# Shaping a minibinder against a cyanobacterial receiver protein

Our target is a response regulator receiver protein from Cyanophyceae: MDISVKPEPSLSRFSILLAEDNPVNQKVAMRVLKHLGYEADIVGNGQEAIAAIEDKAYDLILMDIQMPEMDGIQATKHIRDRENASQLPPIAIVAMTANATDDDQNICRDAGMSDYISKPIQIDKLKNILQRYESMKTKK

We start from this 71-residue minibinder: MSRRRRERREERRELMRLFAEVMALIRQIRDEELRELMFAQFDNQIRNARDPGRMIRQLAALRRIIRRLGR

Predicted starting complex, target first:
């Protein structure tokens, strides 16, 4: 009896949160993610990102640095503080920035970002990042 | 002519070539929603341009997105 023919939702179950306030950037990012075989939930600012991770488990956050009200740096620091206080494993947080200066990279790293990409999305770099974090998840 | 001046001239030529190529690719997109998104992203690149080298990298990234999604 081979009833084990059940489709396992494996790669498509990689849960992504996109934090981006600009509607054009949201739509472009969603189109790129769909092309790469991924889906994502969308939030428009850092406070919404924090609320979203309290409501649902995410494997990775694409976090725009420049958002109104609470930017991506402040949101990341808050998330890392929450993880430490609750002894939670760190969520992968990938910064999205229009400015890829060394200072921007240092600021992102100091806030606890896991990686970064520039905008417009470097589609091959995003693909490689997503595949790497998926690989880390499935190896467990 | 100095090496720096020649390098700036070559950057400007590459930038203008990429600019024209990206515009042509956007106009060829049949999906009107995608075409408008790519034009909006292109316009955003121009407004945030800081220097020719950075703009070349940004236009190249946009060109790749258009080629992947523009079918």
């Amino acid at each position: 009896m081979d009833i084990s023919v059940k489709p396992e939702p494996s790669l498509s179950r990689f849960s992504i949160l996109l934090a981006e306030d600009n509607p054009v950037n949201q739509k472009v990012a969603m189109r790129v993610l769909k092309h790469l075989g991924y889906e994502a939930d969308i939030v428009g600012n850092g406070q919404e990102a924090i609320a979203a991770i309290e409501d649902k488990a995410y494997d990775l956050i694409l976090m725009d640095i420049q958002m109104p009200e609470m930017d991506g740096i402040q949101a990341t620091k808050h998330i890392r503080d929450r993880e430490n206080a609750s002894q939670l494993p760190p969520i992968a947080i990938v910064a999205m920035t229009a400015n890829a200066t060394d200072d921007d990279q240092n600021i992102c790293r100091d806030a606890g970002m896991s990686d970064y990409i520039s905008k417009p999305i470097q589609i091959d770099k995003l693909k490689n990042i997503l595949q790497r974090y998926e690989s880390m998840k499935t190896k467990k | 002519m100095s090496r720096r001046r020649r390098e700036r001239r070559e950057e400007r030529r590459e930038l203008m070539r990429l600019f024209a190529e990206v515009m042509a690719l956007i106009r060829q997109i049949r999906d009107e929603e995608l075409r408008e998104l790519m034009f909006a992203q292109f316009d955003n690149q121009i407004r945030n341009a800081r220097d020719p080298g950075r703009m070349i990298r940004q236009l190249a990234a946009l060109r790749r997105i258009i080629r992947r999604l523009g079918r």

The site on the target includes nonpolar Val24, Val28, Val32, Pro120 and Ile123, polar Asn22, Asn25, His35 and Asn99, and charged Lys27, Arg31 and Asp124. The binder meets it mainly with helices 2 and 3, and every mutation we discuss is in the binder. All structures and binding outcomes here are computed, and none has been measured.

## 1. Asn44Gln

Modelled with the target, Asn44Gln is seemingly a stronger binder than the starting design. On helix 2, asparagine only grazes target Asn25. Glutamine, one methylene longer, hydrogen-bonds to target Asn22 and Asn25, so the extra reach probably helps. Binder Ile65 also settles against target Pro120. We carry this mutation forward.

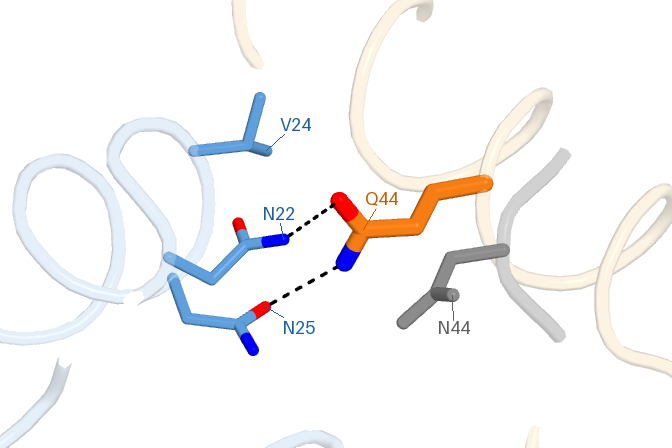
Asn44Gln beside target Asn22, Val24 and Asn25, with the old side chain gray, the new one orange and target residues blue. Here and below, any dashes link polar atoms that lie close in one sampled model; only those that persist from model to model count as bonds in the text.

## 2. Ala40Glu and Arg54Phe

This mutant should bind about as avidly as the best design so far. Glutamate on helix 2 rests against target Val24, as alanine does. On helix 3, arginine skims target Ala98 and Asn99, whereas phenylalanine lies against Ala98. The pair is tolerated, but we keep neither.

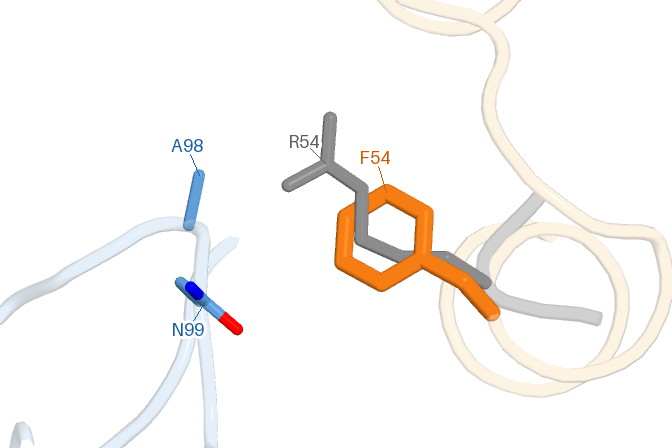
Arg54Phe with target Ala98 and Asn99.

## 3. Leu34Pro and Leu37Met

These mutations presumably make the binder far inferior, and it cannot be placed reliably on the target. Both leucines belong to helix 2, with Leu34 against target Arg31 and Leu37 against target Lys27 and Val28. Proline may disrupt the helix, though we cannot separate its effect from methionine's.

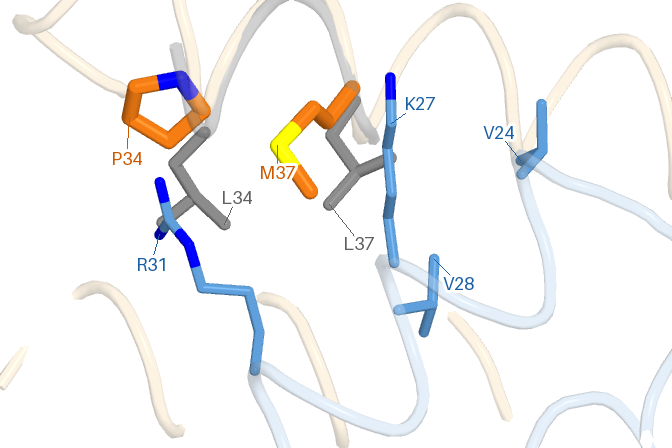
Leu34Pro and Leu37Met overlaid on the earlier pose, near target Val24, Lys27, Val28 and Arg31.

## 4. Asp31Ala and Leu34Glu

Predicted affinity here is far lower. The binder's loop residue Asp31 gives up its salt bridge to target Arg31, and Glu34 forms one instead. Meanwhile, binder Met38, Arg64 and Ile65 lose packing against target Val28, Ile123 and Pro120, respectively. Relocating the charge apparently cannot preserve the wider fit.

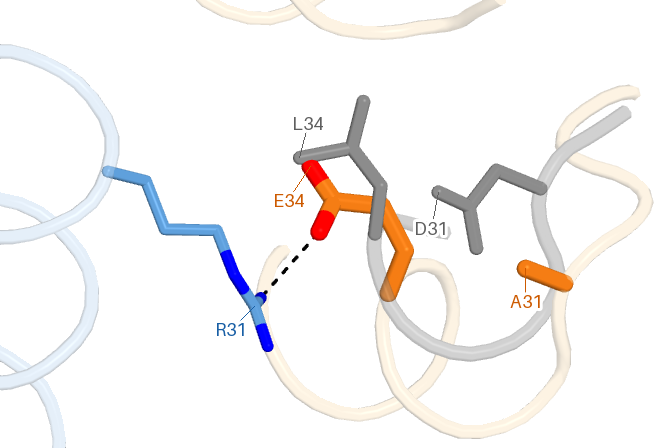
Asp31Ala and Leu34Glu around target Arg31.

## 5. Ala40Gly and Gln44Val

The prediction is that this pair renders the binder much less sticky, with no dependable bound arrangement. Glycine removes the methyl group that meets target Val24, and valine's side chain cannot hydrogen-bond to target Asn22 or Asn25. Both substitutions also tend to weaken helices, so either could be responsible.

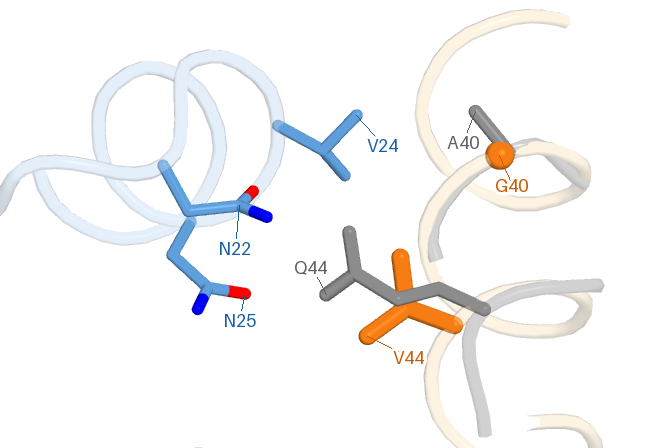
Ala40Gly and Gln44Val superimposed on the earlier pose, beside target Asn22, Val24 and Asn25.

## 6. Leu62Thr

In the modelled complex, Leu62Thr looks like a much weaker binder. This helix 3 leucine only brushes target Pro120, and threonine makes no lasting contact. Yet binder Met38, Gln45 and Arg64 all lose packing against the target. Perhaps a large nonpolar residue here holds the helices in position.

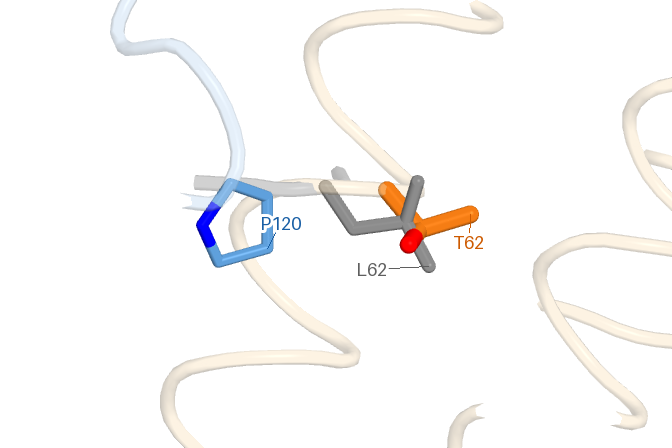
Leu62Thr near target Pro120.

## 7. Gln44Thr

The Gln44Thr mutant should bind much as the best design so far does. Threonine loses the hydrogen bonds to target Asn22 and Asn25, and binder Ile65 leaves target Pro120. However, binder Gln41 now hydrogen-bonds to Asn25, which may compensate. We stay with Gln44, although it appears replaceable.

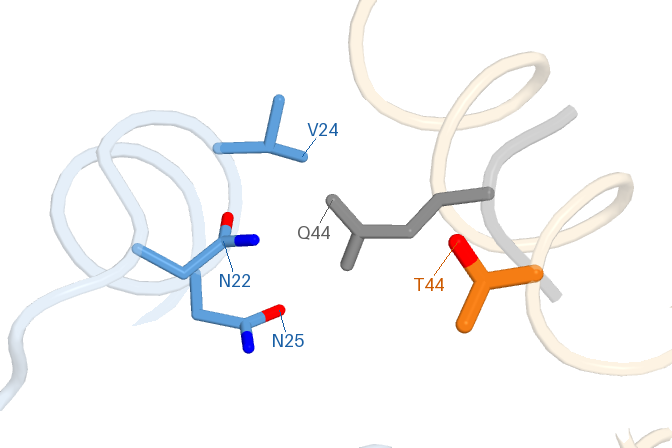
Gln44Thr with target Asn22, Val24 and Asn25.

## 8. Gln45Asn and Arg68Met

These mutations presumably make the binder superior to the best design so far. On helix 2, Asn45 keeps glutamine's contact with target Pro120. On helix 3, Met68 gives up arginine's salt bridge to target Asp124, retains target Ile123 and adds target Val32 and His35. Binder Ile65 gains target Val28 and Ile123, while binder Met38 loses Val28.

A flexible, nonpolar side chain plausibly suits this greasy patch, but neither mutation is tested alone. We carry both forward.

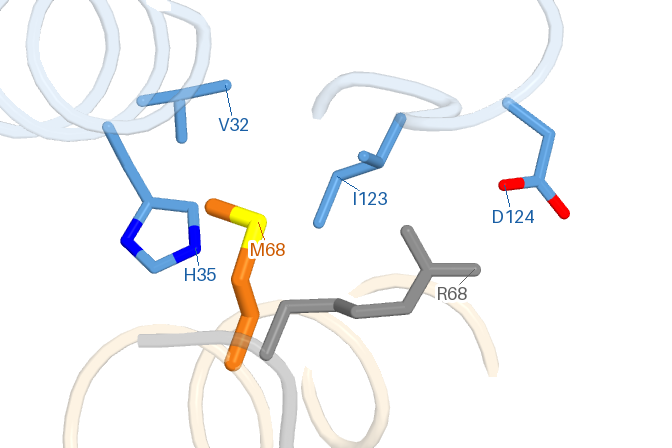
Arg68Met among target Val32, His35, Ile123 and Asp124.

## 9. Met68Phe

For Met68Phe, predicted affinity is similar. The ring keeps methionine's partners and reaches target Leu36, but binder Ile65 loses target Val32. Gain and loss may cancel, and methionine stays.

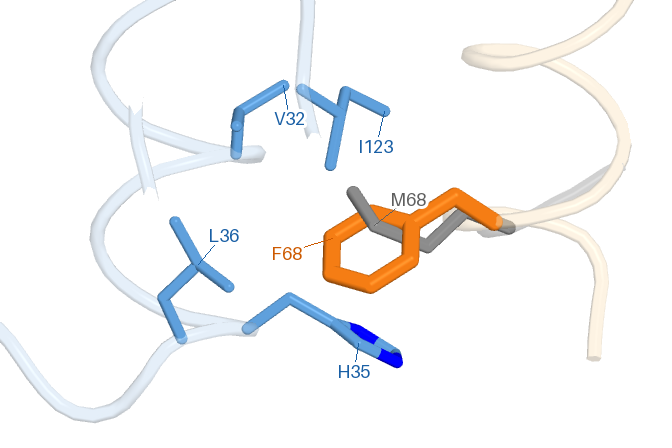
Met68Phe with target Val32, His35, Leu36 and Ile123.

## 10. Gln28Ala

We expect Gln28Ala to leave the binder no more or less sticky. Neither side chain at this helix 1 position holds a contact with the target, which probably explains the indifference. We keep glutamine.

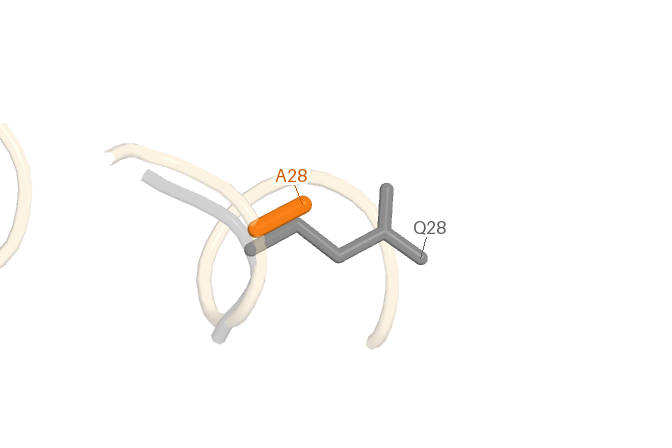
Gln28Ala, with no target residue close enough to draw.

## 11. Gln41Gly and Leu69Ala

This variant is seemingly a far weaker binder, and the model finds no convincing placement. Gln41 on helix 2 lies against target Val24 and Val28, while Leu69 on helix 3 covers target Arg31, Val32 and His35. Shrinking both likely strips away important packing, although their shares are unknown.

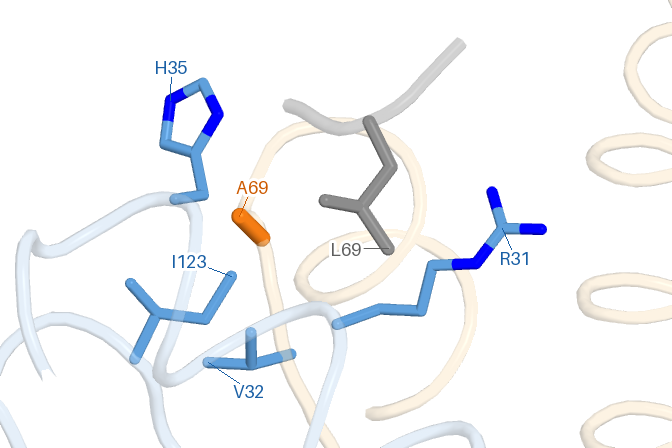
Leu69Ala laid over the earlier pose, near target Arg31, Val32, His35 and Ile123.

## 12. Asp31Phe

The Asp31Phe mutant should bind far less avidly. In the best design so far, this loop aspartate only skims target Arg31, and so does phenylalanine. The contacts therefore do not explain the drop. Loop shape or the lost negative charge might matter.

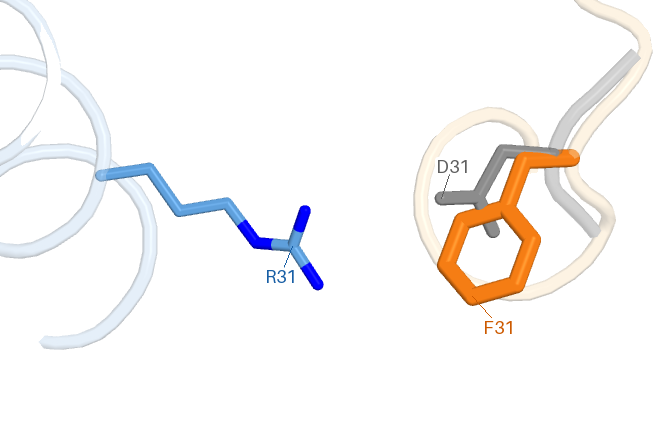
Binder mutation Asp31Phe beside target Arg31.

## 13. Arg71Gln

Arg71Gln presumably leaves binding on par with the best design so far. The binder's terminal residue has no persistent target contact either way, so its charge seems unimportant. Arginine remains.

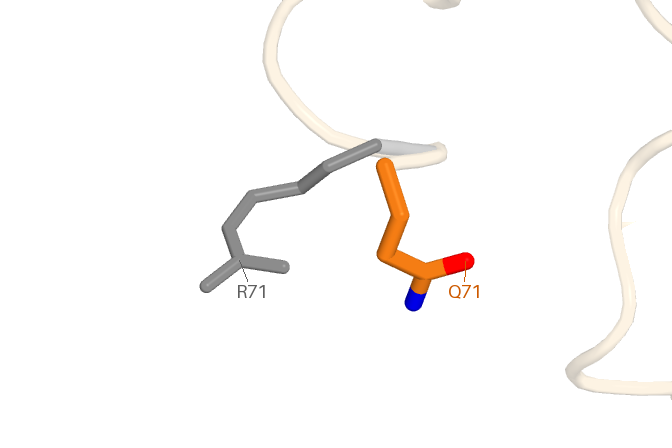
Arg71Gln, with no target residue within drawing range.

## 14. Gln58Phe and Ile65Tyr

Computed affinity for this helix 3 pair is much lower. Phe58 meets target Pro120, as glutamine does. Ile65 nestles among target Val28, Val32, Pro120 and Ile123; tyrosine loses Val32 and Pro120 but reaches target Ile121, hydrogen-bonding to its backbone.

Elsewhere, binder Asn45, Arg54 and Arg64 lose their links to target Pro120, Asn99 and Asp124, respectively. The added bulk of one or both rings may shift the binder.

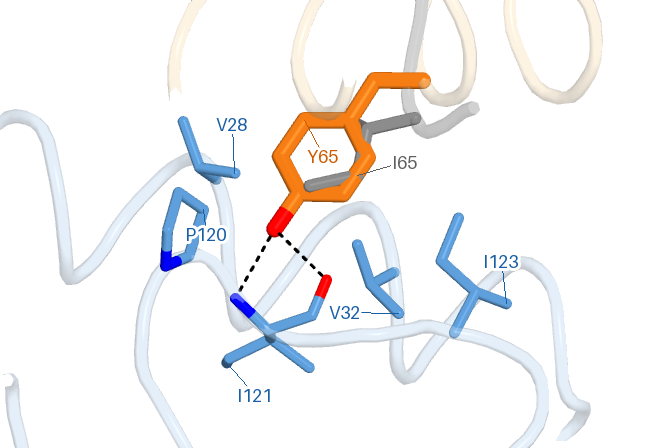
Ile65Tyr among target Val28, Val32, Pro120, Ile121 and Ile123.

## 15. Arg54Gln

Arg54Gln is predicted to render the binder about equally sticky. Glutamine hydrogen-bonds to target Asn99 just as arginine does, suggesting that positive charge is unnecessary here. We retain arginine.

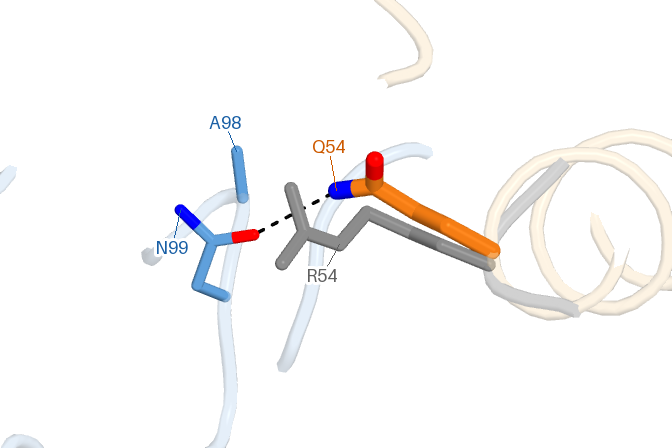
Arg54Gln with target Ala98 and Asn99.

## 16. Leu37Trp

Modelled with the target, Leu37Trp appears to be a far weaker binder, without a trustworthy bound position. Leucine fits against target Val24, Lys27 and Val28. Tryptophan is also hydrophobic, but is probably too bulky for that space.

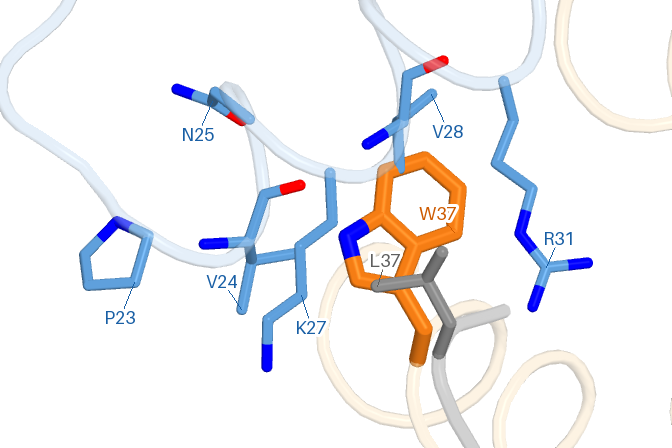
Leu37Trp overlaid on the earlier pose, near target Val24, Lys27, Val28 and Arg31.

## 17. Ile65Leu and Leu69Thr

This mutant should bind much less avidly, and its placement becomes uncertain. Leucine changes the branching of a residue that touches target Val28, Val32, Pro120 and Ile123. Threonine offers target Arg31, Val32 and His35 a shorter, more polar partner. Either could spoil the fit of helix 3.

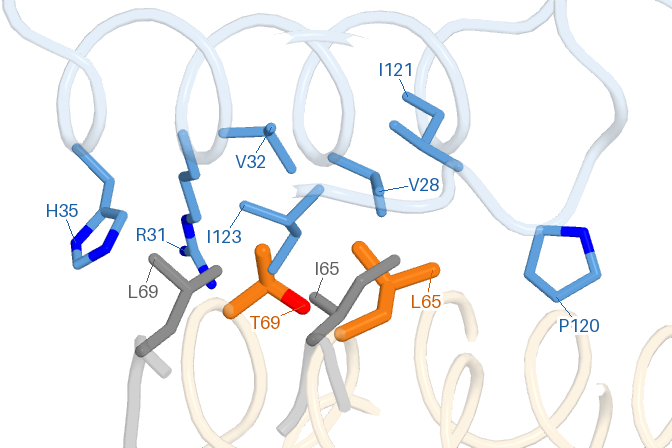
Ile65Leu and Leu69Thr facing target Val28, Arg31, Val32, His35, Pro120 and Ile123.

## 18. Ala61Gly and Leu62Phe

Together, these helix 3 mutations presumably make the binder inferior. Glycine nearly lets go of target Pro120, while phenylalanine moves into firmer contact with it. Binder Met38 regains target Val28, but binder Leu37 loses it, Gln44 loses its bond to target Asn25, and Asn45 leaves Pro120. The rearrangement apparently costs more than it returns.

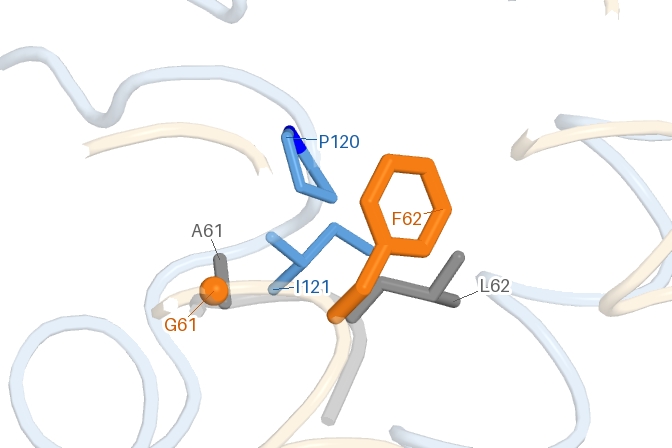
Ala61Gly and Leu62Phe near target Pro120 and Ile121.

## 19. Ala20Gly

With Ala20Gly, expected affinity is about unchanged. This helix 1 position stays clear of the target with either residue, and any loss of helix stability goes unnoticed in the prediction. We keep alanine.

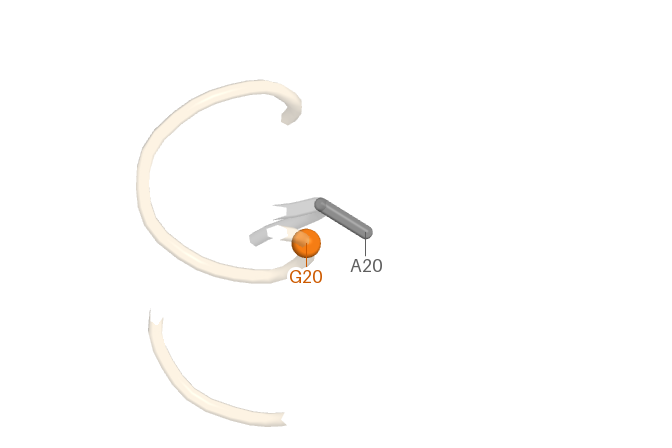
Ala20Gly, with no target residue near enough to appear.

## What this target wants

The overall best is design 8, combining Asn44Gln, Gln45Asn and Arg68Met. It has a confidently modelled interface and is predicted to bind far better than the start.

Here is its sequence: MSRRRRERREERRELMRLFAEVMALIRQIRDEELRELMFAQFDQNIRNARDPGRMIRQLAALRRIIRMLGR

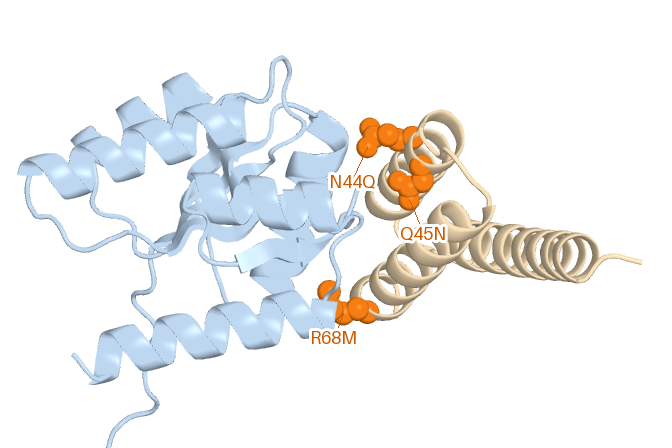
The whole final complex, with the target pale blue, the binder pale orange and side chains that differ from the start as orange spheres.

The predictions favor closely fitted nonpolar packing. Binder Leu37 and Gln41 cover target Val24 and Val28, Ile65 spans the patch from target Val28 to Ile123, and Leu34 and Leu69 flank target Arg31. Binder position 68 takes methionine or phenylalanine against target Val32, His35 and Ile123.

Around that core, they favor glutamine at binder position 44, facing target Asn22 and Asn25, although threonine does about as well. Position 54 is permissive. Binder Glu33 and Arg64 form salt bridges with target Arg31 and Asp124, though neither is tested by mutation.

They argue against tryptophan at binder position 37, phenylalanine at 31 and threonine at 62, even though the last two positions hardly touch the target. Paired mutations also counsel caution with proline or glycine in the contacting helices, reshaping Ile65 and shrinking Leu69. Throughout, the predictions favor preserving the whole fit over gaining an isolated contact.